Q: The target is a Vibrio Hpt domain-containing protein, possibly just one domain of it: PADMQHHMATVYLETMTEDLEALKAHLHEPKHLLQTVHKIKGGLAQIGLERIHQSALLTEQLGRSDSPLYQTALERLITDLELSVNDVHHWVTQHT

The starting binder is a nanobody: QVQLVESGGGVVQTGDSLMLSCTVSGHISILRSVGWFRQTPRKQREFVAAIRIISDRTIYGNSVKGRFTVSRDNAKNMVYLRMNSLKPEDTAVYFCAVLRYLLDDIDPAAQADYWGQGTQVTVSS

Computed backbone of the complex, before any changes:
């Protein structure tokens, strides 16, 4: 319940903030981000952010196939992650 | 499990205001959103408004932006839709729904996991 939700929110915030910064820092070298995208995908599946998980899945597929759409998918994933991280951060600060 | 019950529908005049309520019972994740949709007999179900539980950030459909407000009362597990400046075109059955985490560019109706039974709103001229 409430204690578990706070713990899960805190863990998400800590781990996803790091991964998000890695995406942003290396966006111009996207071939090096496949492991990061894979990690993000796994974390999203566990917390129930299904729509962003689907975005991460697509992004990973595009990167592995060397698609010209990979860069755009990464940018969309970053945007989606920023929204969720901002929301979770807000929630944690309201429930401290 | 999760149940939604809408209330507050009725018959009103053009220009009137009306507030709908949605009672959400059962446990839902803070990562969910609650949304309002409306259905007329000859059109597809239309997204009206939604609120993200985690942040209280709101999203509005273009046809209602500026006239409708969605809000919630965390303590009562209630979500509200205040409808101002009602027009005959707002006549519909209004549904609340529990949604997955909403993004700004994805069809909200496709993200609904649970629906209420609906409440009729009729706006006469």

Where do they meet?

A: On a mostly helical target surface, where Ile47, Leu49, Ile52, Leu83, Val88 and Trp91 lie among charged residues such as Glu50, Arg51, Arg76 and Asp87. All three nanobody CDR loops touch it. Numbering is sequential along each chain, not by an antibody scheme. Every structure and binding effect here is computed, not measured.

Q: Do I30V and L103I cost us any binding?

A: No, they bring a predicted gain, and this mutant becomes the incumbent. In CDR1, the smaller Val30 loses the target's Gln5 and only grazes Trp91. In CDR3, Ile103 keeps leucine's contacts with target Arg51, Ile52 and Asp80. Hydrogen bonds appear from binder Arg57 to target Asn86 and from the binder's Asp104 backbone to target Arg76. These may explain the gain, but neither mutation can be credited alone.

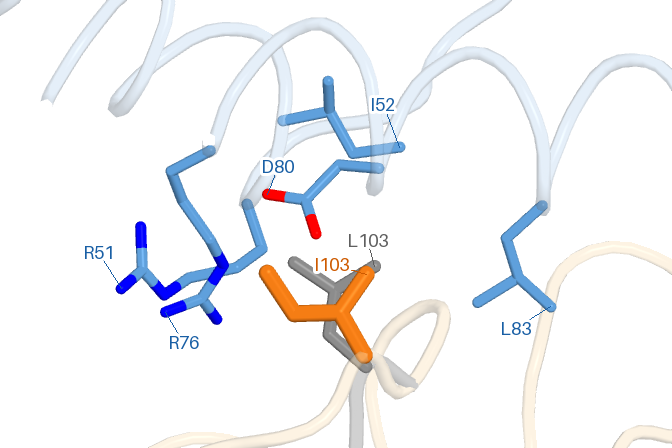
L103I beside target Arg51, Ile52 and Asp80, with the old side chain gray, the new one orange and target residues blue. Throughout, dashed lines are the polar contacts of just the one model drawn; the description keeps to bonds found in a majority of the models.

Q: Rank I28L, S29D and R100Y together against the incumbent: which binds more strongly?

A: The incumbent, by prediction. Binder positions 28 and 29 have no lasting target contact before or after. Tyr100 lies against the target's Glu50 as arginine does, but removing a positive charge beside that acid may be unfavorable.

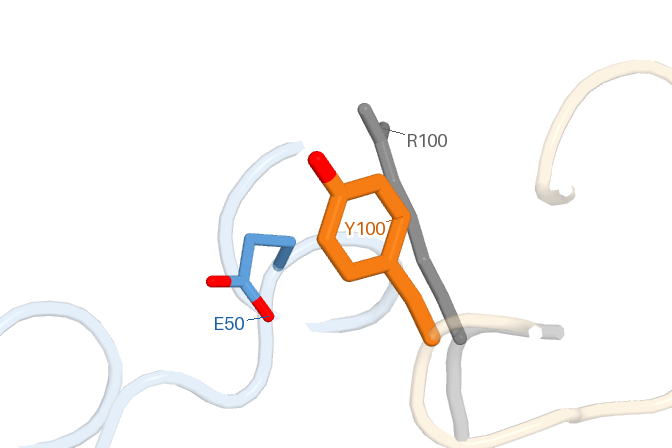
R100Y beside target Glu50.

Q: Does combining R52K, R57K and Y101F damage the interface?

A: Yes, binding likely suffers badly, and no reliable complex emerges. In the incumbent, CDR2's Arg52 touches target Leu83, while Arg57 bonds to Asn86 and Asp87. CDR3's Tyr101 nestles among target Leu49, Ile52, Leu83, Ser84 and Asp87, hydrogen-bonding to Asp87 and the Leu83 backbone. Phenylalanine lacks its hydroxyl and lysine has less reach than arginine, so several polar links may go at once.

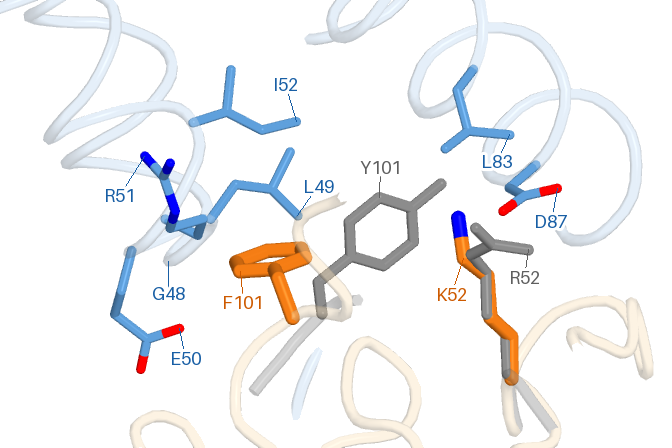
Y101F and R52K, overlaid on the incumbent's pose, near target Leu49, Leu83 and Asp87.

Q: Do Y101L and D105Y make the binder less effective?

A: Yes, far less in the prediction, with no dependable pose. Leucine offers neither the ring nor the hydroxyl of binder Tyr101, and tyrosine cannot replace the incumbent's salt bridge from Asp105 to target Arg51. Either loss could matter.

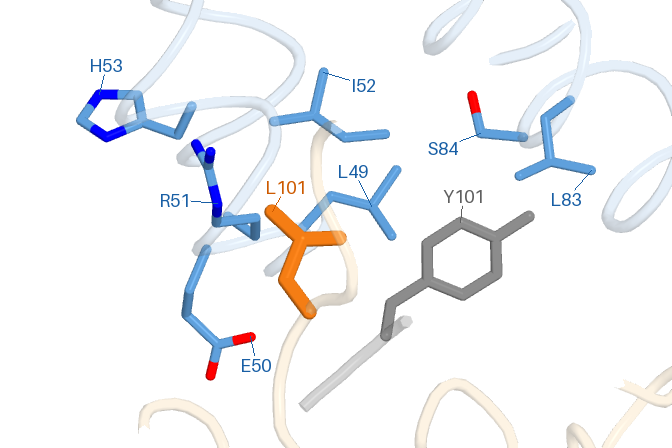
Y101L, overlaid on the incumbent's pose, among target Leu49, Ile52 and Leu83.

Q: How does the I28K, L102G mutant stack up against the incumbent?

A: Far behind as modelled, without a trustworthy pose. The contacts don't explain it: binder Ile28 has no steady partner, and Leu102 only brushes target Leu83. Glycine might loosen CDR3 right next to Tyr101.

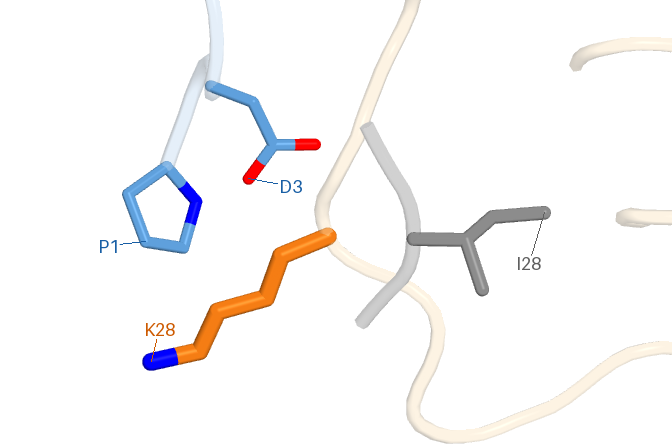
I28K, overlaid on the incumbent's pose, near target Pro1 and Asp3.

Q: Do S29I, S55T and Y101F make the binder stick better?

A: No, predicted binding is much worse, and the placement is uncertain. Binder Ser29 has no regular contact to lose, and threonine retains a hydroxyl like the one Ser55 offers target Asp87. Losing the binder's Tyr101 hydroxyl again is the likeliest cause, though it isn't isolated.

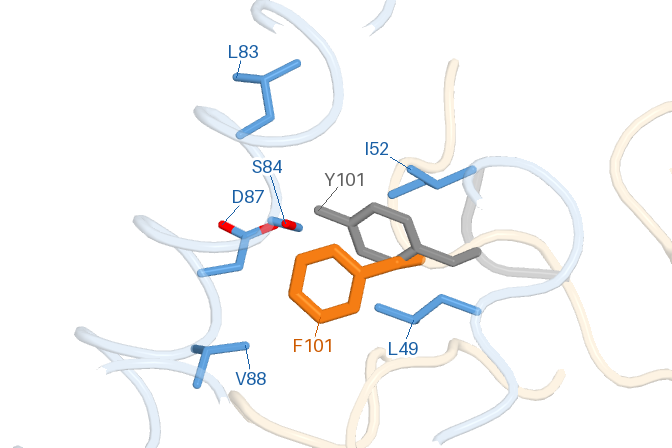
Y101F among target Leu49, Leu83, Ser84 and Asp87.

Q: Is there a binding cost to S55D with Y101I?

A: Yes, a large predicted one, leaving no credible pose. In the incumbent, Ser55 and Tyr101 both hydrogen-bond to the target's Asp87. Aspartate would bring a like charge to that acid, and an isoleucine side chain cannot hydrogen-bond at all.

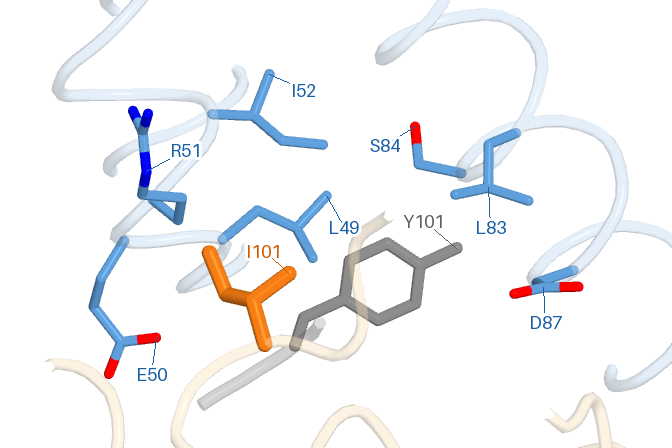
Y101I, overlaid on the incumbent's pose, near target Ile52, Leu83 and Asp87.

Q: Which binds more strongly, the incumbent or a mutant with R52K, I54E and R57Y?

A: The incumbent is predicted to, by far; the mutant finds no convincing position. Binder Ile54 rests on target Asp87, Val88 and Trp91, so glutamate would put a negative charge against an acid and two hydrophobic residues. Tyr57 also gives up the salt bridge to target Asp87, while Lys52 alters the side chain touching target Leu83.

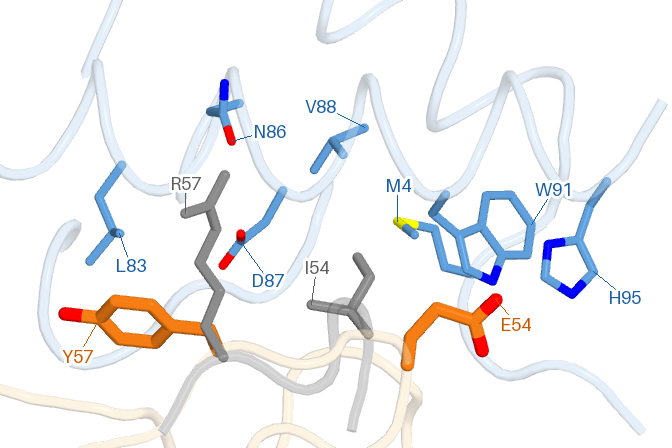
I54E and R57Y, overlaid on the incumbent's pose, near target Asn86, Asp87, Val88 and Trp91.

Q: Would L31V with L102V harm the interface?

A: Yes, probably severely, as no reliable pose is predicted. CDR1's Leu31 covers target Ile47 and Leu49, which the shorter valine may not reach. Binder Leu102 has little contact to lose, though valine's branching near the backbone could reshape the loop.

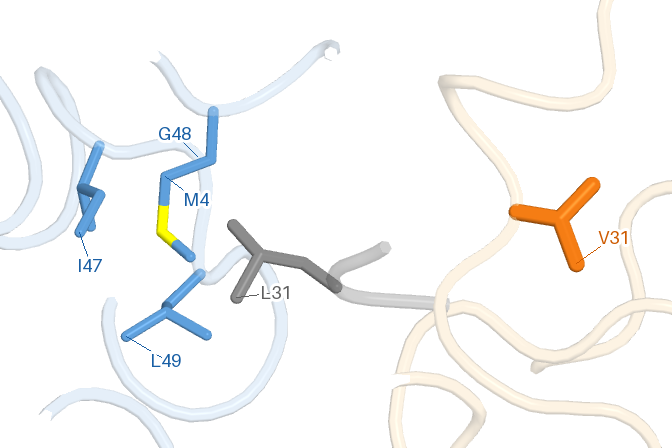
L31V, overlaid on the incumbent's pose, beside target Ile47 and Leu49.

Q: Is the binder less effective with I54K and R57H?

A: Yes, it is expected to be much less effective, and its pose is unresolved. Like glutamate, lysine at binder position 54 would place a charge against target Val88 and Trp91, suggesting that patch prefers a hydrophobic partner. The short, mostly neutral histidine is also a poor substitute for binder Arg57 opposite target Asp87.

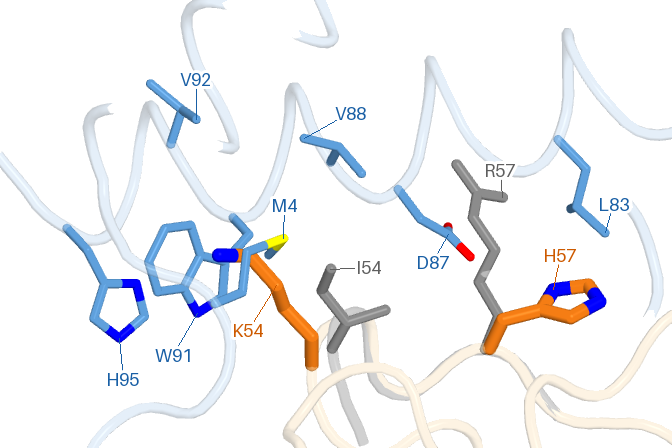
I54K and R57H, overlaid on the incumbent's pose, near target Asp87, Val88 and Trp91.

Q: Where do Y101W and D104R leave us against the incumbent?

A: Well behind in predicted binding, with no settled pose. Tryptophan is bulkier than binder Tyr101 and cannot reproduce its hydroxyl geometry. Binder Asp104 bonds to target Arg76 through its backbone, which arginine could also do, but it would bring two positive charges close.

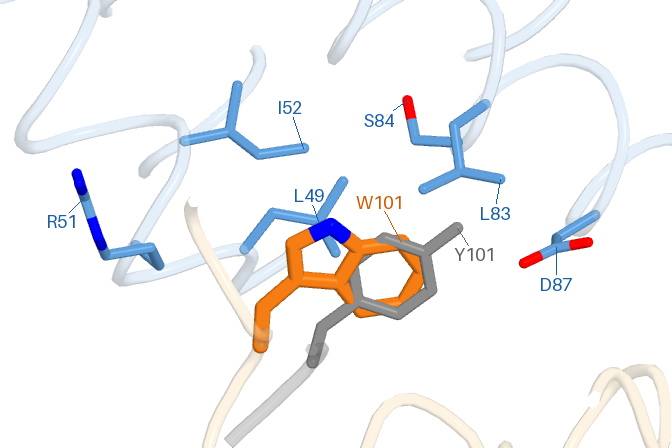
Y101W, overlaid on the incumbent's pose, among target Leu49, Ile52, Leu83 and Asp87.

Q: Do L31M, R100H and Y101H improve binding?

A: No, they make it far worse in the prediction, and the docking is unreliable. Methionine changes the shape facing target Ile47 and Leu49, and His100 largely removes the positive charge by target Glu50. His101 can hydrogen-bond, but may be too short to fill tyrosine's place.

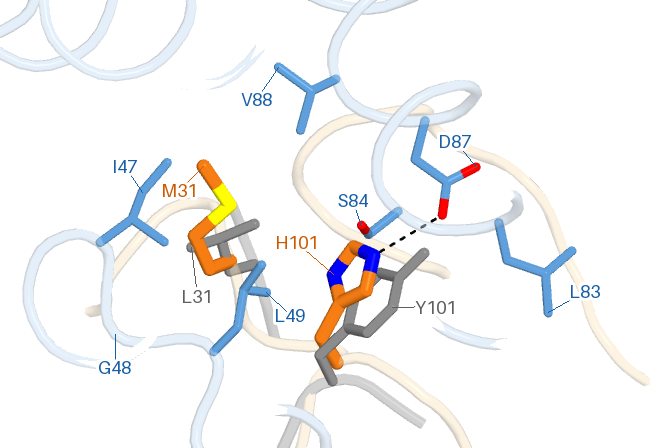
Y101H and L31M near target Ile47, Leu49, Leu83 and Asp87.

Q: Do we lose binding with V30F, R52K and S55T?

A: No, predicted binding rises, making this the new incumbent. Phe30 lies against target Gln5 and Trp91, where valine hardly touches. Lys52 trades contact with target Leu83 for a salt bridge to Asp87. Thr55 loses serine's hydrogen bond to target Asp87, but rests against it and His90. Binder Tyr101 adds hydrogen bonds to target Arg51 and Ser84, and binder Arg100 moves from Glu50 to Arg51. Binder Arg57 lets go of target Asn86, and Ile103 of target Ile52. The credit is shared, but R52K and S55T are evidently tolerable here, which points toward their companion mutations in the earlier losses.

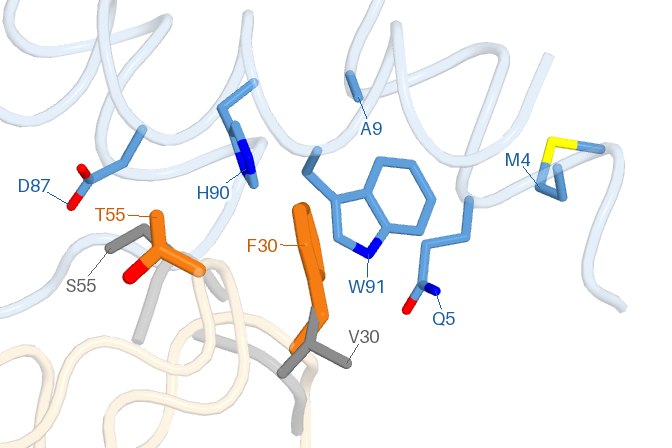
V30F and S55T beside target Gln5, Asp87, His90 and Trp91.

Q: Rank I53L with R100K against this incumbent.

A: The mutant appears stronger in the prediction and takes over. CDR2 position 53 has no steady target contact either way. Lys100 touches both target Glu50 and Arg51, where arginine touches only Arg51. Returning a positive side chain to the acid may help, though Leu53 could act indirectly.

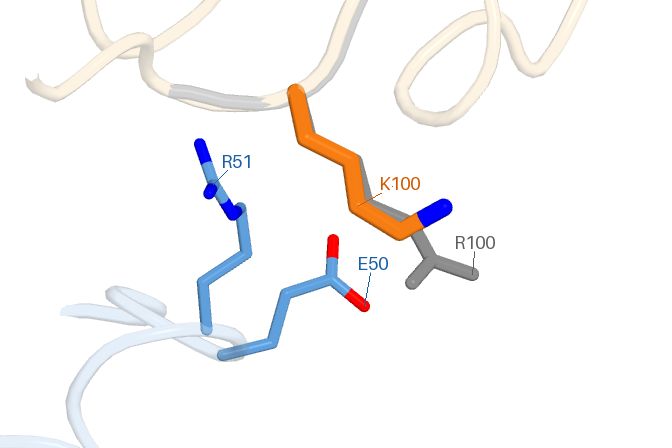
R100K beside target Glu50 and Arg51.

Q: Do L31M and Y101H damage the interface now?

A: Yes, binding likely suffers greatly. Met31 keeps target Ile47 and Leu49 and adds Val88, and binder Arg32 gains a salt bridge to target Glu50. His101 retains target Leu49 and the Asp87 hydrogen bond, but loses Ile52, Leu83, Ser84 and the bond to Arg51. That suggests one bond to Asp87 cannot replace tyrosine's whole network.

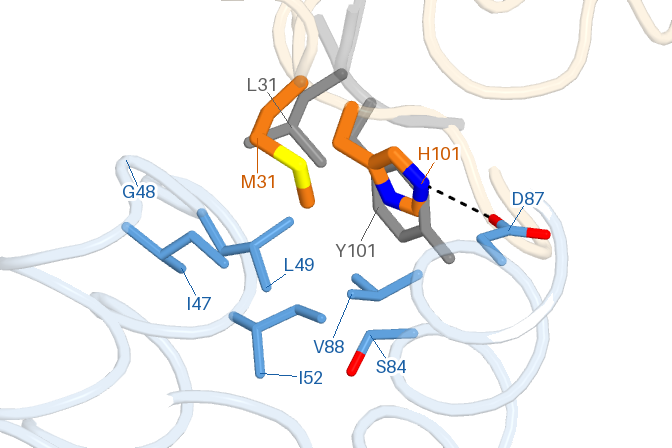
Y101H and L31M near target Ile47, Leu49, Asp87 and Val88.

Q: Do F30V, I103L and D105R make the binder less effective?

A: Yes, much less as computed, and the pose moves. Val30 keeps target Trp91 but loses Gln5. Leu103 keeps target Asp80 and exchanges Arg51 and Leu83 for Ile52. Arg105 forms a salt bridge with target Asp80, but sits against the like-charged Arg76 and forfeits aspartate's bridge to Arg51. Binder Tyr101 and Gln111 lose their hydrogen bonds to target Arg51 too, so the charge reversal plausibly unsettles CDR3.

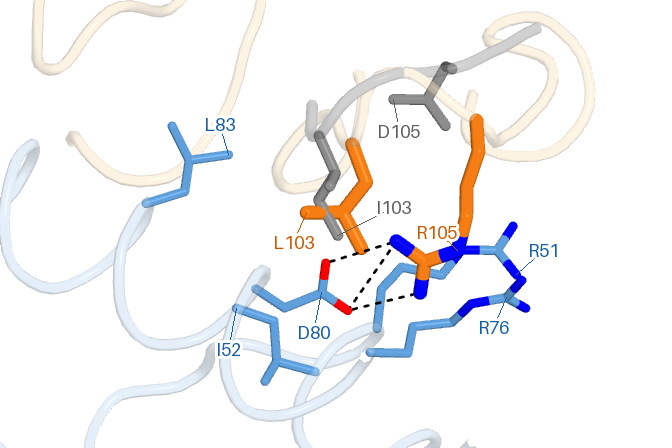
I103L and D105R near target Arg51, Arg76 and Asp80.

Q: Which design comes out best overall?

A: The incumbent carrying I30F, R52K, I53L, S55T, R100K and L103I relative to the start. It is predicted to bind far better than the starting nanobody, with a confidently modelled interface: QVQLVESGGGVVQTGDSLMLSCTVSGHISFLRSVGWFRQTPRKQREFVAAIKLITDRTIYGNSVKGRFTVSRDNAKNMVYLRMNSLKPEDTAVYFCAVLKYLIDDIDPAAQADYWGQGTQVTVSS

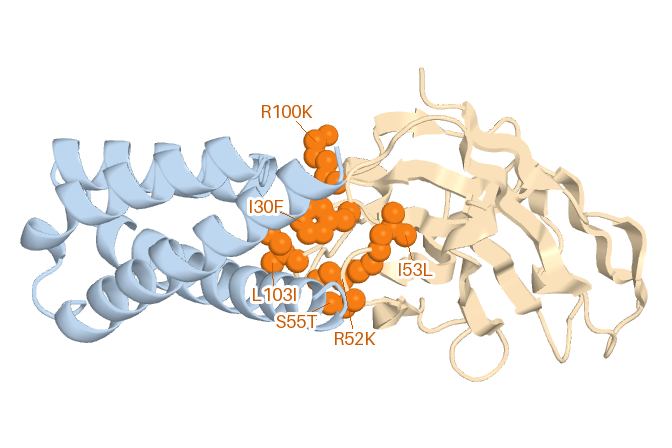
The final complex, with the target pale blue, the binder pale orange and side chains that differ from the start as orange spheres.

Q: What does this target want from a binder?

A: The predictions favor tyrosine at binder position 101 above all, its ring against target Leu49, Ile52 and Leu83 and its hydroxyl available for hydrogen bonds. Every mutant replacing it fares far worse, although each carries other mutations too.

Around it, they favor hydrophobic binder side chains: Phe30 on target Trp91, Leu31 on Ile47 and Leu49, Ile54 on Val88 and Trp91, and Ile103 by Leu83. Charges are best matched, with binder Lys52 at target Asp87, Lys100 near Glu50, and Asp104 and Asp105 facing Arg76 and Arg51. Small Thr55 fits beside target Asp87 and His90.

They argue against a charge at binder position 54, an acid at 55, and arginine at 104 or 105. Binder Arg57 and Leu102 are also safer kept, since every mutant changing either does poorly, even though neither makes a notable contact in the final complex.